The target was an ArsR family transcriptional regulator from Actinomycetes.

Target sequence: MIAELEVLSALSDPTRWELLNEIADRGGSTATVLAVGRPVSRQAVVKHLGVLERAGLVTGRRAGREMRYVVRAERLDQTARWMAEAASRWDARLATIKELAENPDA

Starting nanobody, numbered sequentially along the chain: EVQLVESGGGLVKPGGSLRLSCAASGFTISILLMAWFRQAPGKEREFVSAIALFGYTRYADSVKGRFTISRDNAKNSLYLQMNSLRAEDTAVYYCAASNSLLYSTKESSYSVWGQGTLVTVSS

Predicted complex (target, then binder):
Amino acid sequence: MIAELEVLSALSDPTRWELLNEIADRGGSTATVLAVGRPVSRQAVVKHLGVLERAGLVTGRRAGREMRYVVRAERLDQTARWMAEAASRWDARLATIKELAENPDA
Amino acid sequence: EVQLVESGGGLVKPGGSLRLSCAASGFTISILLMAWFRQAPGKEREFVSAIALFGYTRYADSVKGRFTISRDNAKNSLYLQMNSLRAEDTAVYYCAASNSLLYSTKESSYSVWGQGTLVTVSS
Repeated sequence: MIAELEVLSALSDPTRWELLNEIADRGGSTATVLAVGRPVSRQAVVKHLGVLERAGLVTGRRAGREMRYVVRAERLDQTARWMAEAASRWDARLATIKELAENPDA
Repeated sequence: EVQLVESGGGLVKPGGSLRLSCAASGFTISILLMAWFRQAPGKEREFVSAIALFGYTRYADSVKGRFTISRDNAKNSLYLQMNSLRAEDTAVYYCAASNSLLYSTKESSYSVWGQGTLVTVSS
């Protein structure tokens, strides 16, 4: 599976998407903090963070007895560019079709 | 050729409703981060709502429960349903697009902008 699809698969779960956004908003976080106010257990948060880390979206560093996770921008940016290019190719194909229809001699 | 065009603004009484539309041309919005921003007279443009990949949404606290963002992929259009409107919702509303996966409340994260549509909420 290509890296971009691994990222999309990891983010297809709404809890993981929300966790990633919260880690980004806070500039890093722990499973304990992330579990506060959520309908999921701390253990479930740890499992979700593992999925995000395997997809290259976060990296964990030990902070005392807990792991502190920060967002990894590189793979996020790579995936965003890959998706934007797909959207632009759609537009380029549509523009070409319109040009051919309006200028059949070309 | 890349364009976002807002419509649906107007004058409405407090407590009323409006639905804003944003038609995209020259690109496909279904997989992009799309957002609404607004700018009241004399104020900075502020984040209202975003819809991201997989249909994930976020709302500014001031509009949660009253506004709903959505998109129609067949029409390549973004919408903002605004209910329970208040005087403080008076602003020019802008549609914006970004290639970011994570939503952002910062204007600088969005590269394509519409020209805006005026919403006036007045008793």

Nothing here was measured; every structure and every effect on binding was predicted.

The first variant replaced Y with F at position 103, in the binder's CDR3 loop, where the tyrosine lay against target W17 and N21. Its predicted affinity exceeded that of the starting design, and it became the incumbent, the design on which further replacements were made. F103 still touched target W17 and made a backbone hydrogen bond to N21, while binder Y56 lost its bond to the backbone of target D13. The hydroxyl at 103 seemed dispensable, and the new bond may have accounted for the gain.

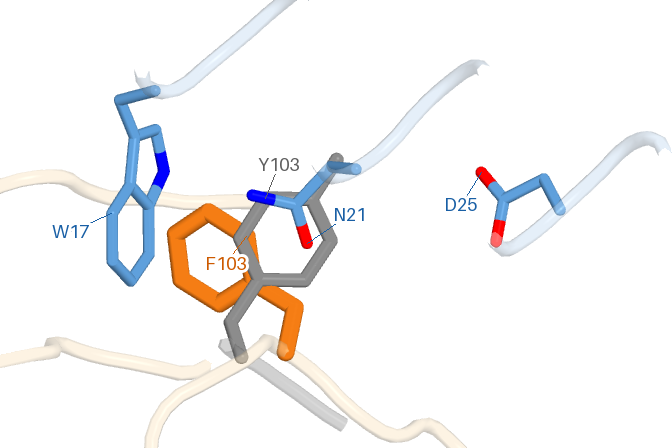
Y to F at position 103 beside target W17, N21 and D25, with the old side chain gray, the new one orange and target residues blue. In every panel, a dashed line is a polar contact in that particular model; only those that persist from model to model count as bonds in the text.

The next variant combined T to Y at position 28, L to G at position 32 and Y to L at position 56. In CDR1, T28 and L32 touched target A87, with T28 also bonding to it backbone to backbone. In CDR2, Y56 hydrogen-bonded to the backbone of target L11 and S12 and rested against P14 and W17. With these replacements, the binder was predicted to hold the target far less firmly. No reliable binding arrangement emerged. Leucine lacks tyrosine's hydrogen-bonding hydroxyl, a plausible cause, but the three effects could not be separated.

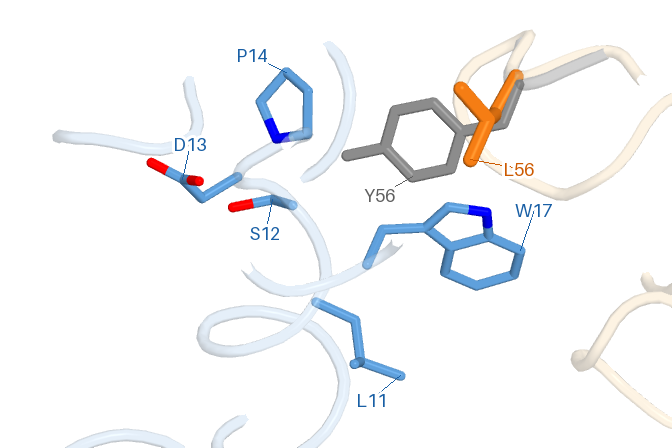
Y to L at position 56, laid onto the incumbent's pose, with target L11, S12, D13, P14 and W17.

Y to L at position 56 was then paired with F to N at position 27, where the phenylalanine only grazed target A87 and S88. Had this pair gone ahead, it would have displaced a far better predicted binder. The complex could not be modelled with confidence. Suspicion fell on the replacement shared with the previous variant, although losing F27 might also have disturbed CDR1.

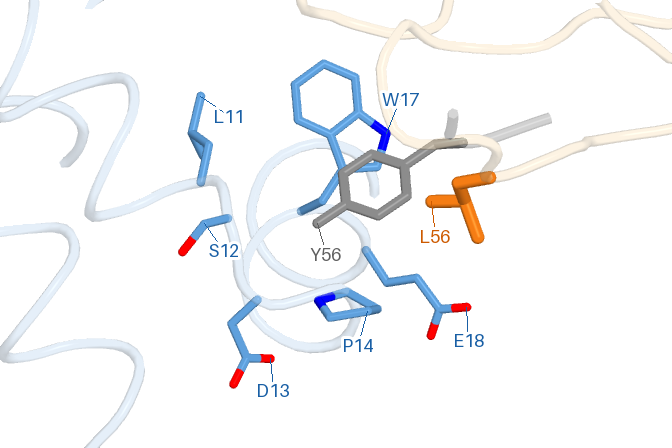
Y to L at position 56 near target L11, S12, P14, W17 and E18.

Another variant changed F to H at position 54, a CDR2 residue that contacted target L8, L11, S12, L100 and A101. The predicted affinity roughly equalled that of the incumbent, which stayed. The binder shifted, and H54 hydrogen-bonded to the backbone of target L11 while touching S12, P14 and W17. Binder L53 and L101 gained contacts with target W17, whereas CDR1 lost some with target A87 and L94. A polar ring apparently could trade hydrophobic contact for other interactions at little net cost.

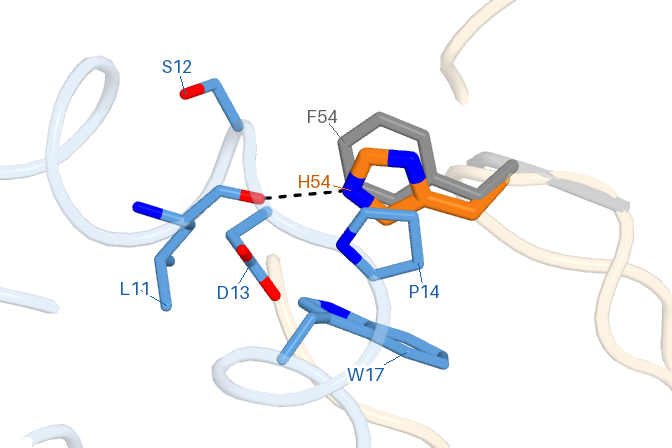
F to H at position 54, with the old binder laid onto the new pose, beside target L11, S12, D13, P14 and W17.

The same phenylalanine, lying against target L8, L11 and S12, was next subject to F to N at position 54. With asparagine, the modelled binder held the target much less firmly, and its placement was uncertain. Since histidine had been tolerated, the likely problem was the loss of a ring's broad surface more than polarity itself.

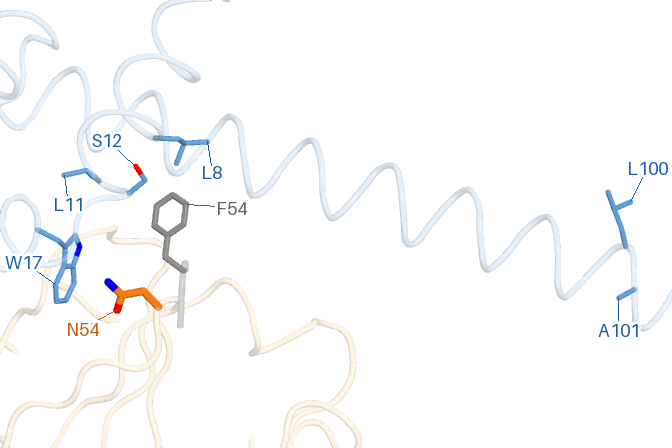
F to N at position 54 among target L8, L11, S12, W17, L100 and A101.

R to Y at position 58 altered a CDR2 residue that only brushed target N21 and D25. Set against this variant, the incumbent was expected to be by far the better binder. No dependable complex was obtained. Such light contacts hardly explained so large a loss, though arginine's positive charge may have mattered near the acidic D25.

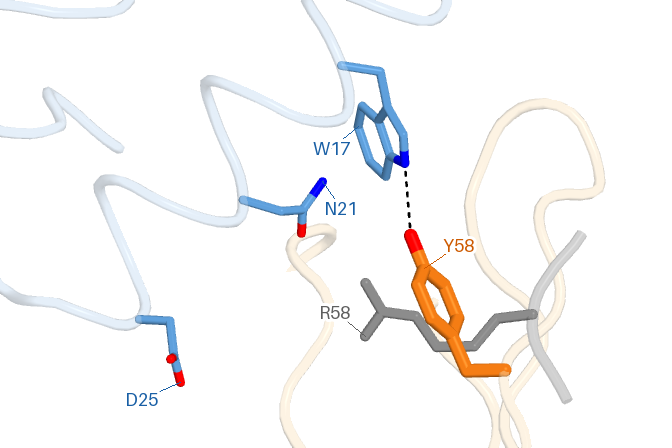
R to Y at position 58 with target W17, N21 and D25.

L to I at position 32 changed a side chain resting on target A87. The computed affinity trailed the incumbent's by a wide margin, and the binder had no convincing position on the target. Isoleucine branches closer to the backbone than leucine and may have strained the loop, but the contacts alone gave no explanation.

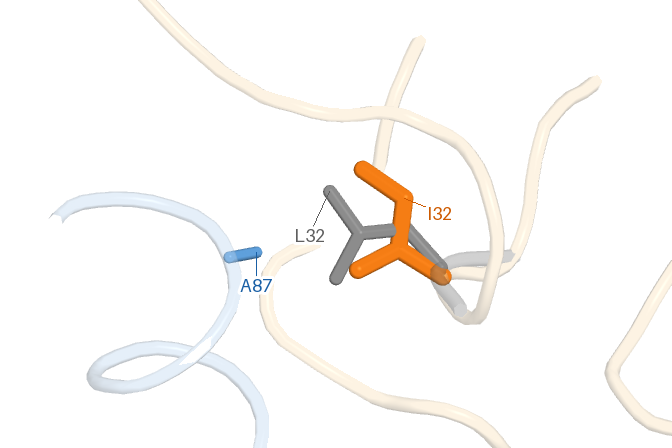
L to I at position 32, laid onto the incumbent's pose, beside target A87.

The following variant carried T to N at position 28, I to L at position 31 and L to I at position 53. Binder T28 had contacted target A87; I31 had touched target M83, A86, A87, L94 and I97; and L53 had touched target L8, M83 and I97. With these replacements, the binder was predicted to hold the target more firmly, and all three entered the incumbent. N28 made a backbone hydrogen bond to target D91, L31 kept target M83, and I53 lay against target W17 and M83. Binder F54 lost contact with target A101. A better fit around W17 and M83 may have outweighed the outlying contacts given up, though no single replacement could be credited.

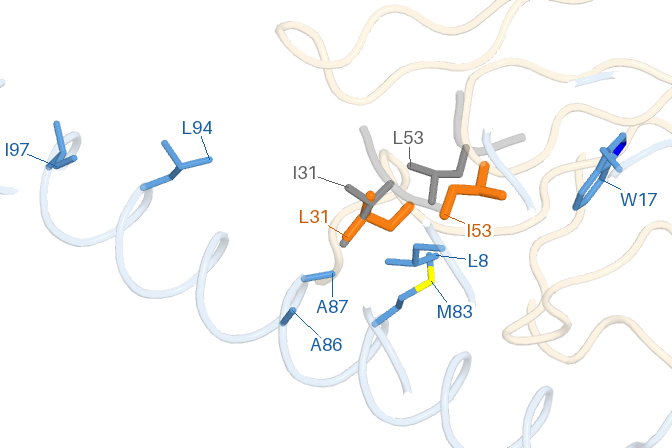
I to L at position 31 and L to I at position 53, with target L8, W17, M83, A86, A87, L94 and I97.

F to Y at position 27 then came with F to N at position 54. Binder F27 had scarcely reached target D91, while F54 covered target L8, L11 and S12. Adopting the pair would have meant a large loss of predicted binding. Y27 touched target A87 and N54 touched target W17, but binder L31 and I53 both left target M83, and Y56 lost its bond to target L11. Together with the earlier asparagine result, this suggested that a ring at 54 helped seat its neighbours.

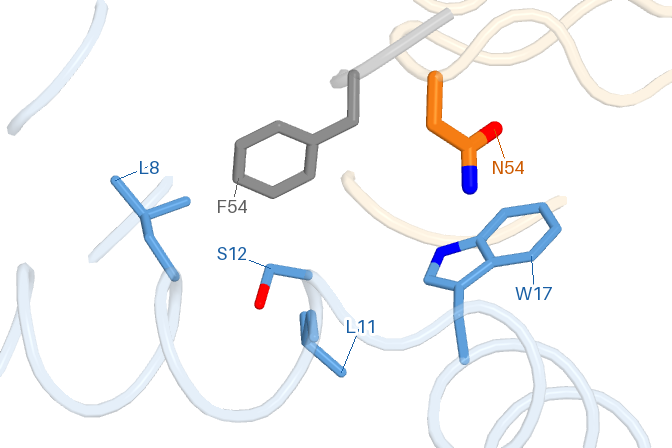
F to N at position 54 with target L8, L11, S12 and W17.

Next came L to I at position 31 with F to G at position 103. Binder L31 had touched target M83, and F103 had lain on target W17 while making its backbone bond to N21. The predicted affinity conferred by the pair exceeded the incumbent's, and both were carried forward. I31 kept target M83, and G103 kept the bond without a side chain. Binder R58 now lay against target W17 and N21, and N99 against target A80, although binder L101 and L102 lost target M83 and W17, respectively. Removing the ring may have made room for R58, but its effect was not isolated.

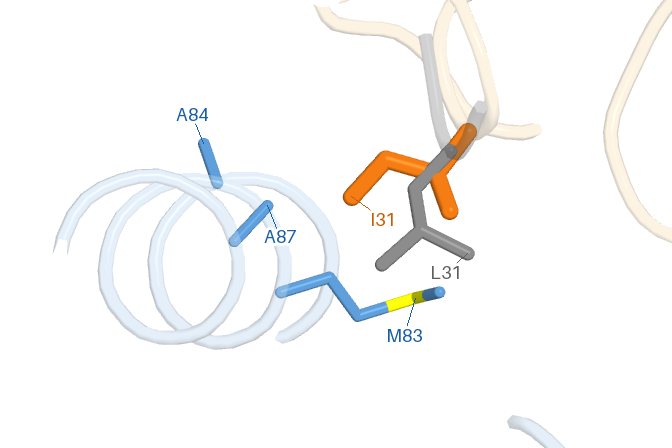
L to I at position 31 beside target M83, A84 and A87.

Y to K at position 56 replaced the tyrosine that bonded to the backbone of target L11 and S12 and lay against P14 and W17. With lysine, the binder's predicted hold was far weaker, and no trustworthy arrangement was found. Lysine can donate hydrogen bonds, but its flexible, charged chain probably could not stand in for a flat ring with a precisely placed hydroxyl. Leucine, tried earlier, lacked both features too.

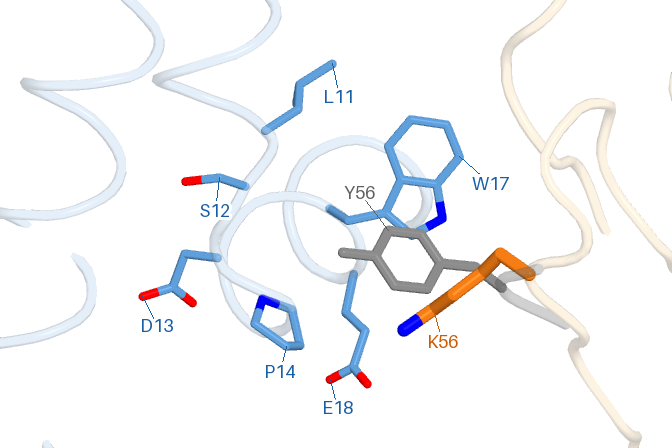
Y to K at position 56 with target L11, S12, D13, P14, W17 and E18.

I to K at position 31 was combined with A to Y at position 52; the old residues touched target M83 and W17, respectively. Had these gone ahead, the result would have been a far poorer predicted binder than the incumbent. Its binding geometry remained unresolved. A charge beside the nonpolar methionine, a bulky ring crowding the tryptophan, or both could have been responsible.

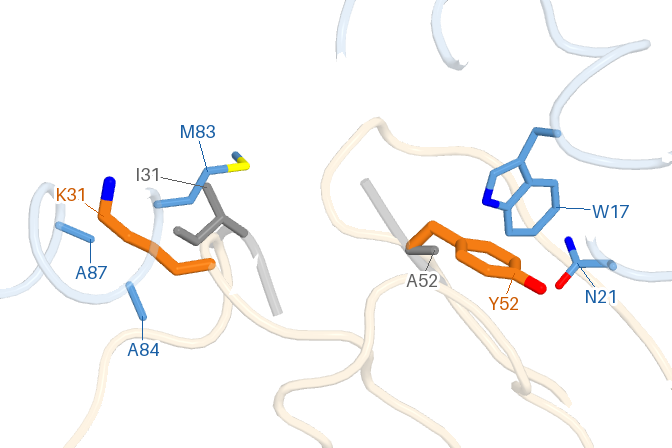
A to Y at position 52 and I to K at position 31, laid onto the incumbent's pose, with target W17, N21, M83, A84 and A87.

Another pair was T to G at position 57 and L to I at position 101. Binder T57 only skimmed target W17, whereas L101 sat against target L11, L76 and T79 and made a backbone hydrogen bond to W17. The computed affinity fell well short of the incumbent's, with no reliable complex to inspect. Isoleucine may have fitted that largely hydrophobic patch poorly, or glycine may have loosened CDR2.

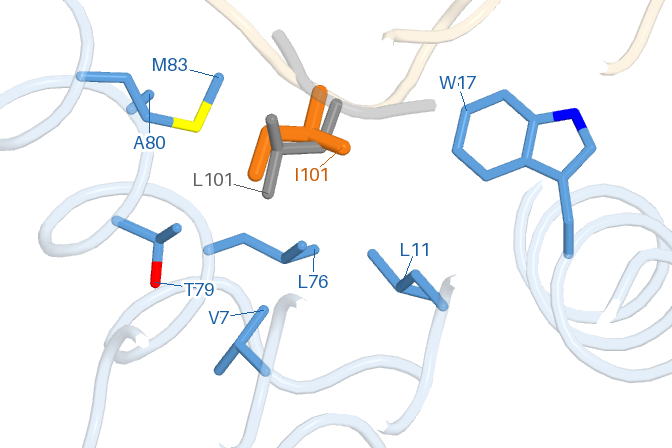
L to I at position 101 among target V7, L11, W17, L76, T79, A80 and M83.

I to W at position 53 changed a residue in contact with target M83. With tryptophan, the binder was expected to hold the target much less firmly, and it could not be placed with confidence. Leucine and isoleucine had both been accommodated here, so the large ring system probably exceeded the available space.

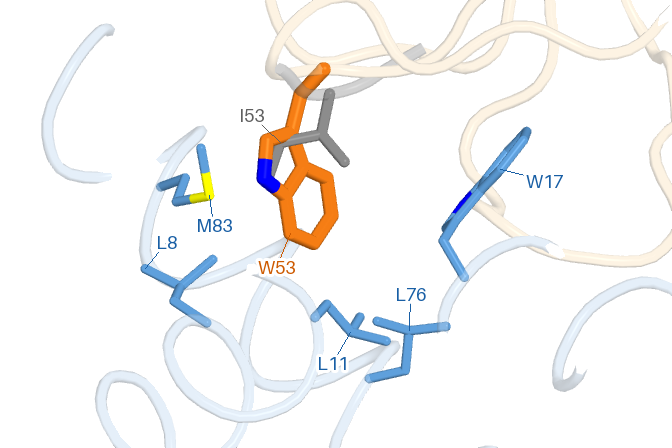
I to W at position 53 with target L8, L11, W17, L76 and M83.

R to A at position 58 replaced an arginine that by now lay against target W17 and N21 and formed a salt bridge with D25. Keeping alanine would have sacrificed a great deal of predicted affinity. No well-defined complex emerged. Both a small and a large uncharged residue had now fared badly here, suggesting that arginine's charge and reach mattered.

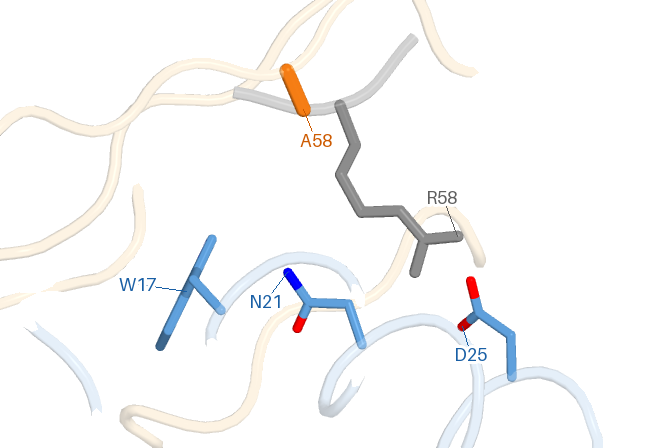
R to A at position 58 beside target W17, N21 and D25.

S to E at position 100 changed a binder CDR3 residue in faint contact with target A80. The predicted affinity trailed far behind the incumbent's, and the binding arrangement was uncertain. The old contact did not explain this, though a longer, negatively charged side chain might have been crowded or repelled by nearby target D77.

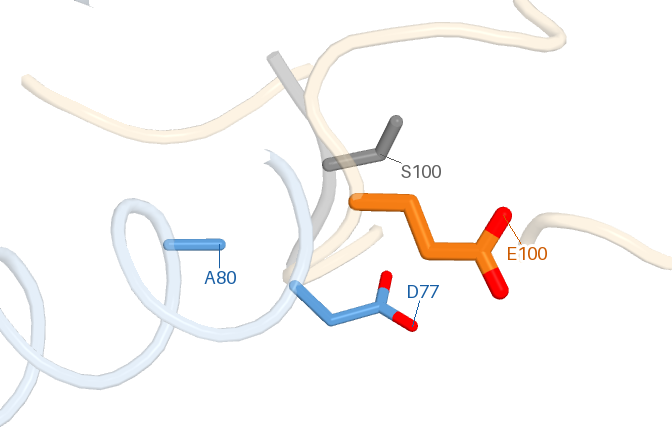
S to E at binder position 100 with target D77 and A80.

The best design overall was the incumbent formed by L to I at position 31 and F to G at position 103, and it was predicted to bind far better than the start. Since position 31 had returned to isoleucine, its net replacements were T to N at position 28, L to I at position 53 and Y to G at position 103.

Final sequence: EVQLVESGGGLVKPGGSLRLSCAASGFNISILLMAWFRQAPGKEREFVSAIAIFGYTRYADSVKGRFTISRDNAKNSLYLQMNSLRAEDTAVYYCAASNSLLGSTKESSYSVWGQGTLVTVSS

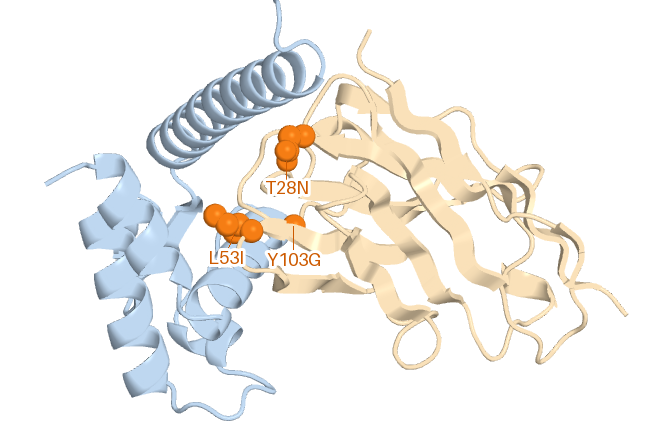
The whole final complex, with the target pale blue, the binder pale orange and side chains that differ from the start as orange spheres.

The predictions favored a confidently modelled interface carried mainly by CDR2 and CDR3. In CDR2, they favored tyrosine at 56, bonding to the backbone of target L11 and S12 while lying against P14 and W17, and arginine at 58, pairing with target D25. Position 54 called for a ring, either phenylalanine or histidine, near target L11 and S12. Medium-sized aliphatic residues at binder 31 and 53 suited target M83, and a small alanine at 52 fitted against target W17. In CDR3, leucines at 101 and 102 covered the surface around target L11, L20 and L76, while N99 met target A80. Position 103 supplied a backbone bond to target N21, for which glycine sufficed.

Single replacements in the binder argued against isoleucine at 32, tryptophan at 53, asparagine at 54, lysine at 56, tyrosine or alanine at 58, and glutamate at 100. The predicted case against lysine at 31, tyrosine at 52, leucine at 56, glycine at 32 or 57 and isoleucine at 101 was less certain, because each was tried only alongside other replacements.